# Substitutions in a minibinder against a putative zinc ribbon protein

The target is a putative zinc ribbon domain-containing protein, or possibly one domain of it. The binding site combines loops near its amino terminus with a largely helical stretch further along the chain, and is rich in methionine, phenylalanine and glutamate.

Target sequence: MIFMENFENQKFCQSCAMPMTEELYGTNADGSKNDEYCIYCFKDGEFTSDMTMEEMMNFCIEKMVEVHPEMDKEEASKMMNEVFPMLKRWAKD

Starting binder, a helical protein of 89 residues: SKYFRLIMYILDLYTDAEETEFKSKEEGVEVVTEVANFALKYLDPEDRKFPRKMLREAKKVKSAKEAKAIILKILKFMLKKMKKKRAND

Predicted complex (target, then binder):
């Protein structure tokens, strides 16, 4: 069954841009849930890998194209290059 | 970034819809209605004819598979329009 979640409350991982449900939230050092990063990127208060922004972005582009055949690689790359610098992990303020 | 979040959300819905096997056409039509209402909320006025047309087509479906096809059509249409908005942003 498809569950239409409220878009305005949808969280997206600030490291890999993945949409998250509560089961996918990362964990802080104290064991509490972190709703800014997914469990694959952020665990026990630390990022799980030292990938660069470019490495993470390229990985996500390949995954996106694999899962969404209606989107080609150039289109996915264009979108990700616009978004990744805006994500909290990668933004340089 | 509003359009990025919306595009990612639509892609997730599209994947979920593709993987779902509805048990009845009535269940499928309920989902068509939810998806059409979502489309009507976020599409510009000039693009709202399409989801309204899809709601009319949903009344004529004879199977859950036909309802699913309509769901995917609405989501694909939205994705196309949101990508265009992002490019013009």
């Amino acid at each position: 069954m498809i569950f239409m979640e409220n878009f305005e409350n949808q969280k997206f991982c600030q490291s890999c841009a993945m949409p998250m449900t509560e089961e996918l939230y990362g964990t802080n050092a104290d064991g509490s849930k972190n709703d800014e990063y997914c469990i694959y990127c952020f665990k026990d208060g630390e990022f799980t890998s030292d990938m660069t922004m470019e490495e993470m972005m390229n990985f996500c582009i390949e995954k996106m194209v694999e899962v969404h055949p209606e989107m080609d690689k150039e289109e996915a790359s264009k979108m990700m290059n616009e978004v990744f610098p805006m994500l909290k992990r990668w933004a340089k303020d | 970034s509003k359009y990025f979040r919306l595009i990612m959300y639509i892609l997730d819905l599209y994947t979920d819809a593709e993987e779902t096997e509805f048990k009845s056409k009535e269940e499928g039509v309920e989902v068509v209605t939810e998806v059409a209402n979502f489309a009507l909320k976020y599409l510009d006025p000039e693009d709202r004819k399409f989801p309204r047309k899809m709601l009319r087509e949903a009344k004529k479906v004879k199977s859950a598979k036909e309802a699913k096809a309509i769901i995917l059509k609405i989501l694909k249409f939205m994705l196309k329009k949101m990508k265009k908005k992002r490019a013009n942003d």

Every structure and binding effect described here comes from computation rather than measurement. Each step mutates the best design so far and is judged against it.

## Step 1: Asp16Lys

Asp16Lys, in the binder's first helix, is predicted to be helpful and is kept. Aspartate only grazes target Ile2, whereas lysine lies against target Phe3 and hydrogen-bonds to its backbone. A long aliphatic stem ending in a donor probably suits both the ring and the loop carrying it.

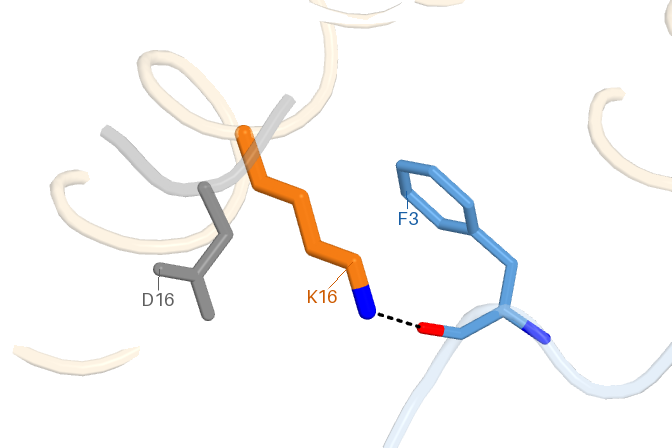
Asp16Lys beside target Phe3, with the old side chain gray, the new one orange and target residues blue. These views use one predicted model apiece and draw its polar contacts as dashes; some don't hold up in repeat predictions, and the text doesn't count them.

## Step 2: Asp12Met/Asp89Gln

The pair Asp12Met/Asp89Gln is predicted to be helpful and is carried forward. In helix 1, methionine turns a marginal contact with target Pro19 into packing, plausibly a better match for that nonpolar ring. The binder's terminal Gln89 just reaches target Glu82, where aspartate had no steady partner. Neither mutation can be credited alone.

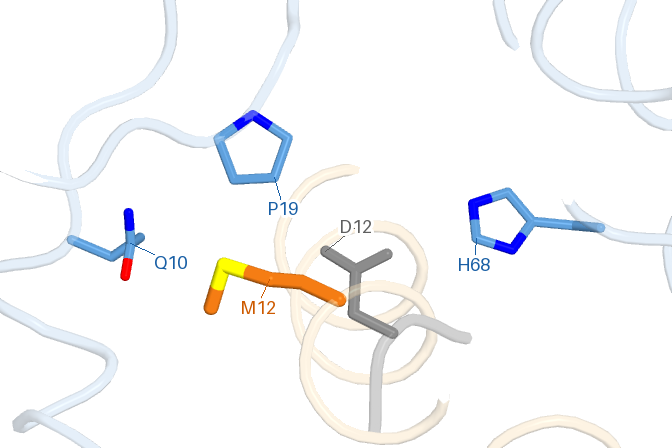
Asp12Met with target Gln10, Pro19 and His68.

## Step 3: Lys83Leu

Lys83Leu, in helix 4, is predicted to be harmful, so lysine stays. Leucine preserves packing against target Met71 but forms neither the salt bridge to target Glu75 nor the hydrogen bond to the target's Glu70 backbone. The charged tip therefore appears to matter.

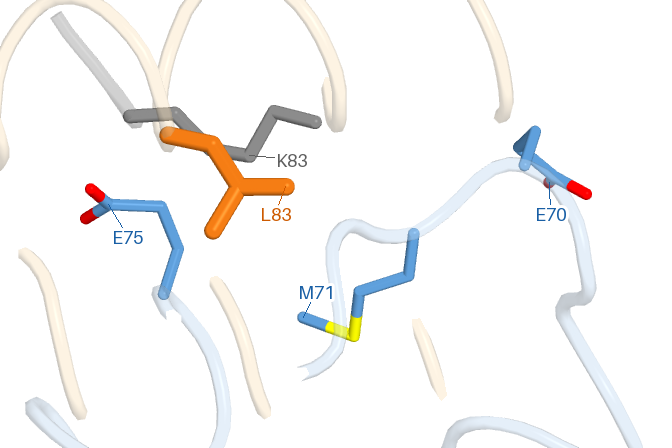
Lys83Leu with target Glu70, Met71 and Glu75.

## Step 4: Tyr14Glu

Predicted to be harmless but no improvement, Tyr14Glu is set aside. This helix 1 tyrosine hardly reaches target Glu70, and glutamate places a like charge nearby at no evident cost.

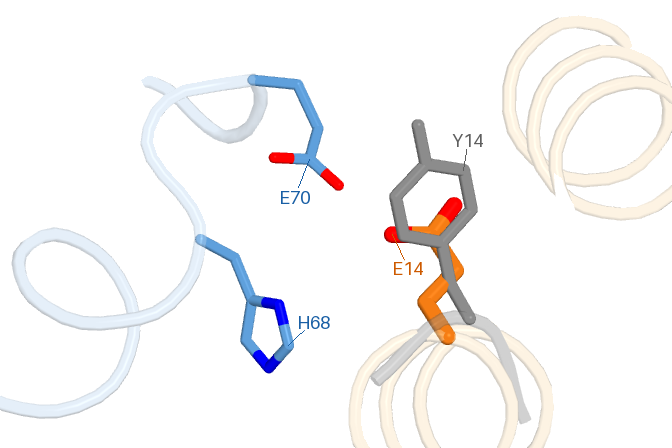
Tyr14Glu near target His68 and Glu70.

## Step 5: Lys16Ser/Tyr42Gln

Together, Lys16Ser/Tyr42Gln are predicted to be very harmful and are discarded. The short serine loses both interactions with target Phe3. In helix 2, glutamine gives up tyrosine's hydrogen bond to target Glu8 and most of its contact with target Phe7. Either loss could be responsible.

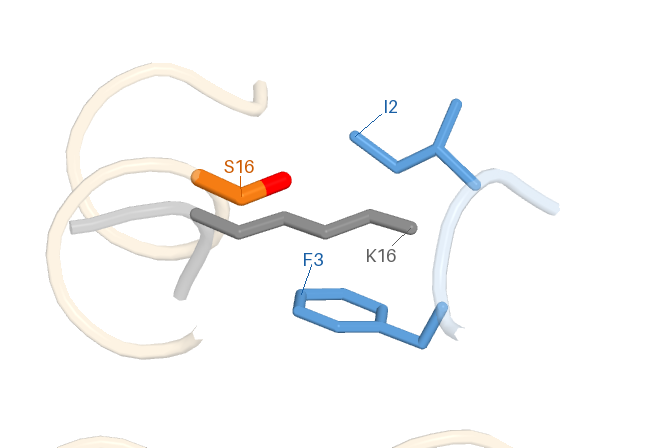
Lys16Ser with target Ile2 and Phe3.

## Step 6: Val35Ile

Val35Ile, in helix 2, is predicted to be severely harmful and is dropped. Valine rests against target Phe3, but the variant cannot be placed reliably on the target, leaving no contacts to explain the result.

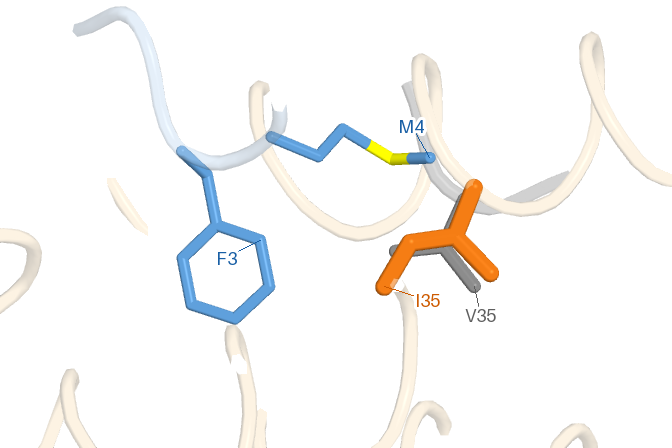
Val35Ile laid onto the earlier design's pose, near target Phe3 and Met4.

## Step 7: Arg5Phe/Lys16Phe

The prediction for Arg5Phe/Lys16Phe is harmful, and neither is retained. In helix 1, Phe5 keeps arginine's contacts with target Phe7 and Phe12 and adds target Val83. Binder Phe16 still meets target Phe3 but cannot donate the hydrogen bond to its backbone, a plausible though unisolated cause.

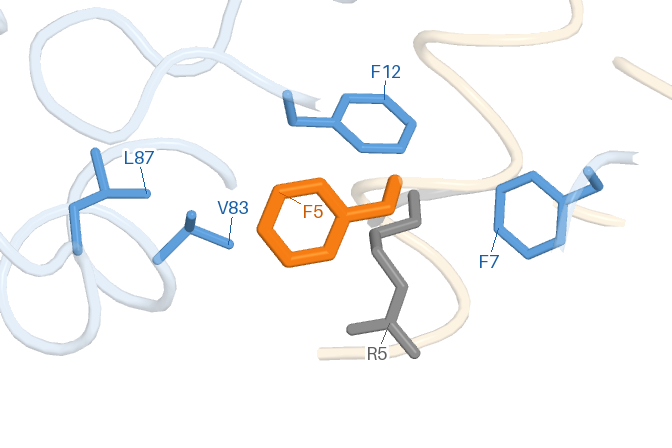
Arg5Phe with target Phe7, Phe12, Val83 and Leu87.

## Step 8: Val35Ile/Lys84Glu

Val35Ile/Lys84Glu is predicted to be very harmful and is rejected. Again no dependable complex emerges. Binder Lys84, in helix 4, has no steady target contact to lose, and Val35Ile alone already produces such a decline.

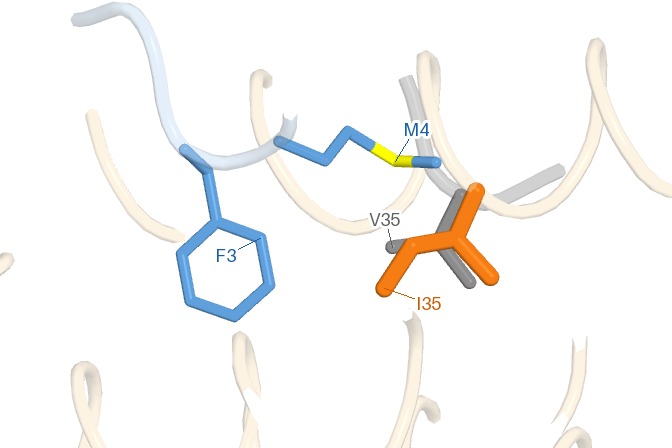
Val35Ile superimposed on the earlier design's pose, with target Phe3 and Met4.

## Step 9: Glu27Lys

A strongly harmful effect is predicted for Glu27Lys, so helix 2 keeps its glutamate. That residue lies against target Met1, and lysine might be repelled by the target's positive amino terminus. The variant's placement is too uncertain to confirm this.

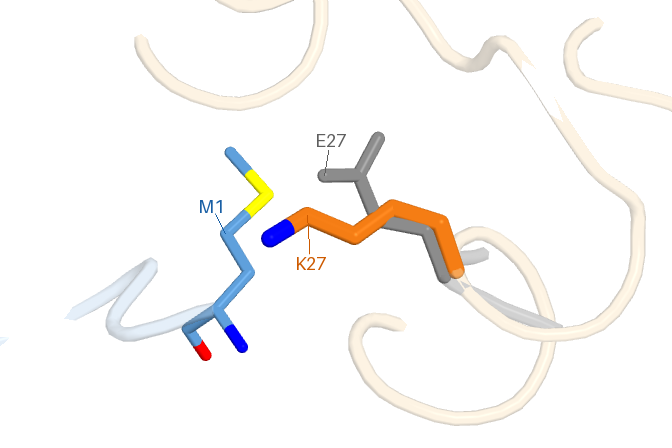
Glu27Lys laid onto the earlier design's pose, beside target Met1.

## Step 10: Arg86Met

Arg86Met, in helix 4, is predicted to be harmless, without a gain, and is not adopted. Packing against target Met79 survives, while the salt bridge to target Glu82 disappears. A new hydrogen bond from binder Gln89 to that glutamate may compensate.

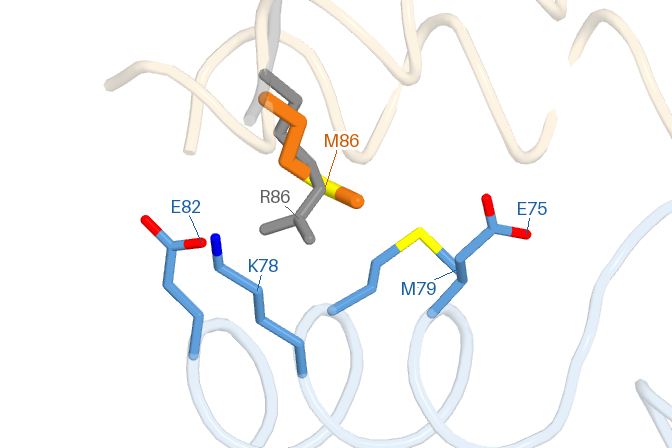
Arg86Met with target Glu75, Lys78, Met79 and Glu82.

## Step 11: Arg5Met/Arg86Phe

Arg5Met/Arg86Phe is predicted to be helpful and gives the new best design so far. Methionine maintains the contacts with target Phe7 and Phe12. Phenylalanine trades the salt bridge for broader packing across target Lys78, Met79 and Glu82, and binder Gln89 again bonds to that glutamate. Fuller coverage of the target helix may explain the gain, although neither mutation is tested alone.

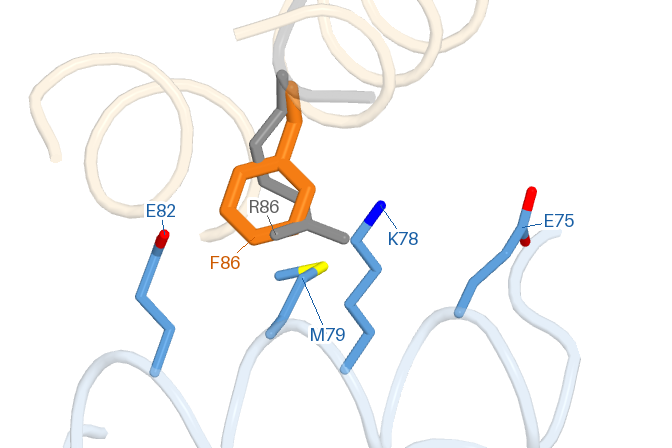
Arg86Phe with target Glu75, Lys78, Met79 and Glu82.

## Step 12: Val35Ile

On this background, Val35Ile is predicted to be harmless, though no better, and valine stays. Isoleucine contacts target Phe3 just as valine does. The contacts do not reveal why a previously damaging mutation is tolerated after Arg5Met/Arg86Phe.

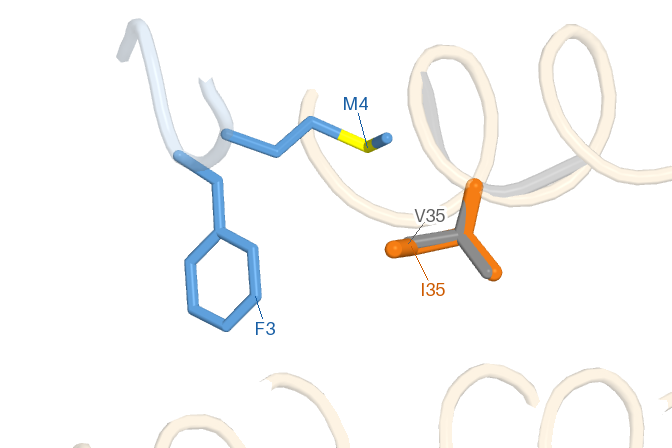
Val35Ile with target Phe3 and Met4.

## Step 13: Tyr14Ile

Tyr14Ile is predicted to be helpful and is retained. Tyrosine has no steady partner in this design, whereas isoleucine packs against target Glu70, perhaps along its aliphatic stem. The gain comes even though binder Glu18 now lies near that same negative charge and binder Lys41 loses its salt bridge to target Glu8.

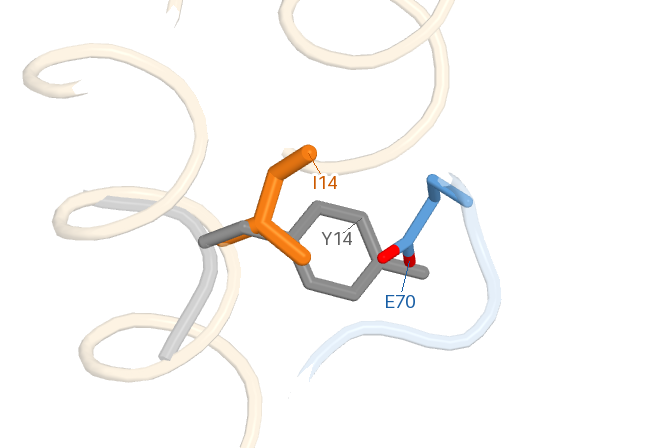
Tyr14Ile beside target Glu70.

## Step 14: Ile7Arg/Glu27Lys

Ile7Arg/Glu27Lys, predicted to be very harmful, is discarded. In helix 1, arginine exchanges nonpolar contact with target Met79 for a salt bridge to target Glu75, while lysine nearly loses touch with target Met1. Since Glu27Lys is damaging alone in step 9, arginine's own effect remains unclear.

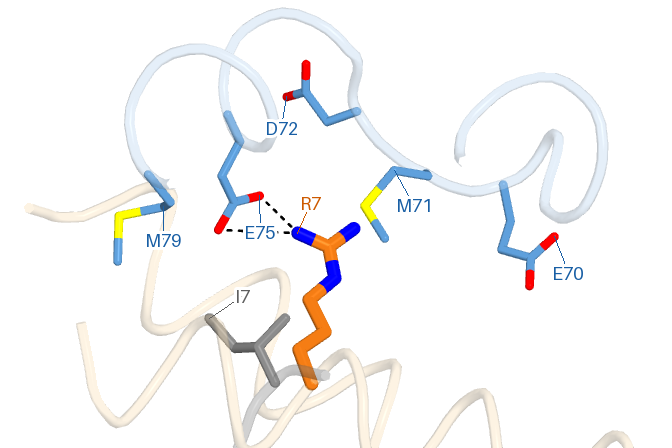
Ile7Arg with target Glu70, Met71, Asp72, Glu75 and Met79.

## Step 15: Ile14Asn/Lys16Tyr

The combination Ile14Asn/Lys16Tyr is predicted to be harmful and is not kept. Asparagine replaces packing against target Glu70 with a hydrogen bond. Tyrosine contacts target Phe3 but, like serine and phenylalanine before it, lacks lysine's bond to the backbone. Both changes may contribute.

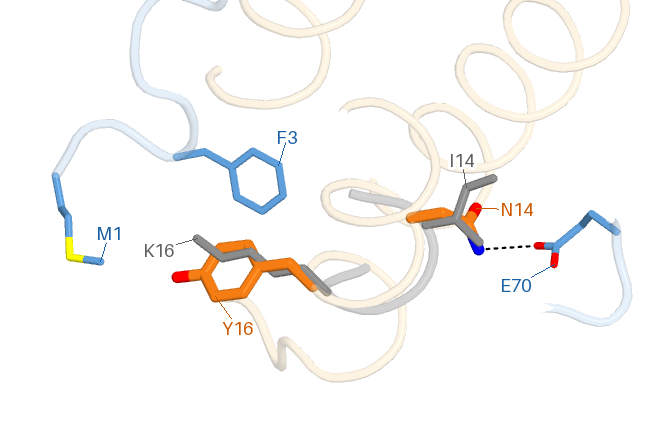
Lys16Tyr and Ile14Asn with target Met1, Phe3 and Glu70.

## Step 16: Lys41His

In helix 2, Lys41His is predicted to be neutral, and the design stays unchanged. Lysine by now only brushes target Glu8 and histidine finds no steady partner, so little seems to be at stake.

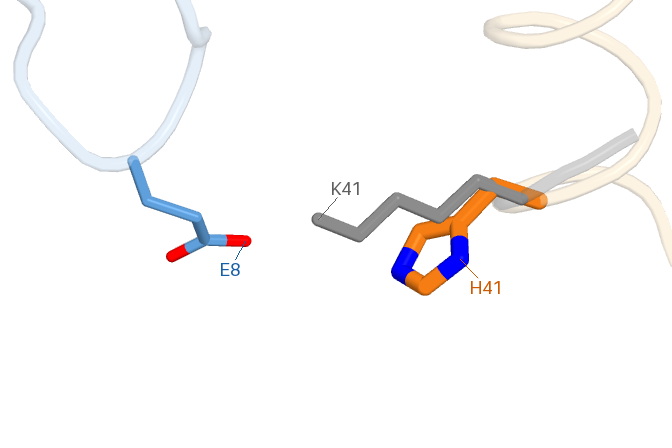
Lys41His near target Glu8.

## Step 17: Leu11Gln/Val31Asp

Leu11Gln/Val31Asp is predicted to be severely harmful and is rejected. In helix 1, glutamine keeps target His68 but loses target Met71. In helix 2, aspartate leaves target Phe3 for target Met1 and a hydrogen bond to the target's Ile2 backbone. Binder Lys16 also loses its hydrogen bond. Polar groups probably substitute poorly for nonpolar packing at one or both positions.

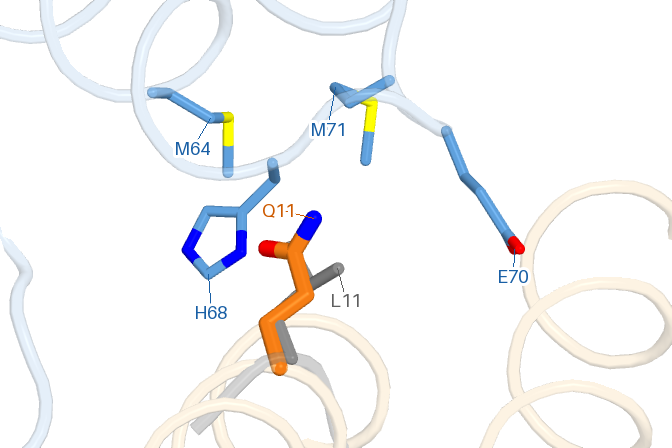
Leu11Gln with target Met64, His68, Glu70 and Met71.

## Arg5Met/Asp12Met/Tyr14Ile/Asp16Lys/Arg86Phe/Asp89Gln

The best design overall is that of step 13, which also carries the mutations of steps 1, 2 and 11. It is predicted to be far better than the start, and its interface is modelled with confidence.

Final sequence: SKYFMLIMYILMLITKAEETEFKSKEEGVEVVTEVANFALKYLDPEDRKFPRKMLREAKKVKSAKEAKAIILKILKFMLKKMKKKFANQ

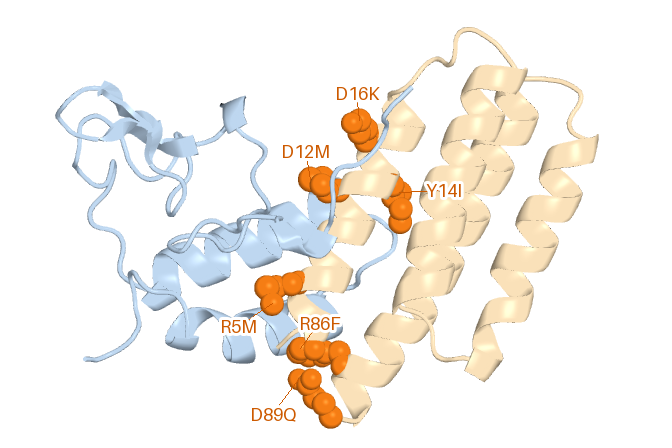
The final complex, with the target pale blue, the binder pale orange and side chains that differ from the start as orange spheres.

The predictions favor broad nonpolar packing supported by a few polar contacts. Binder Leu13, Ala17, Val31 and Val35 gather around target Phe3, while binder Met5, Leu6, Tyr9, Phe38 and Tyr42 cover target Phe7, both tyrosines also forming hydrogen bonds nearby. Binder Phe4, Ile7, Met8 and Leu11 meet the methionines of the target's largely helical stretch. Isoleucine is favored at binder position 14 and, on the evidence of paired mutations, methionine at 12 and phenylalanine at 86.

Among the binder's charged residues, the predictions favor lysines at 16 and 83, which both pack and hydrogen-bond to the target backbone, and glutamate at 27. The salt bridges from positions 41 and 86 appear dispensable. The predictions argue against removing those two lysines, reversing the charge at 27, or making 11 and 31 polar together. Valine is the safer choice at 35, where tolerance of isoleucine depends on the rest of the binder.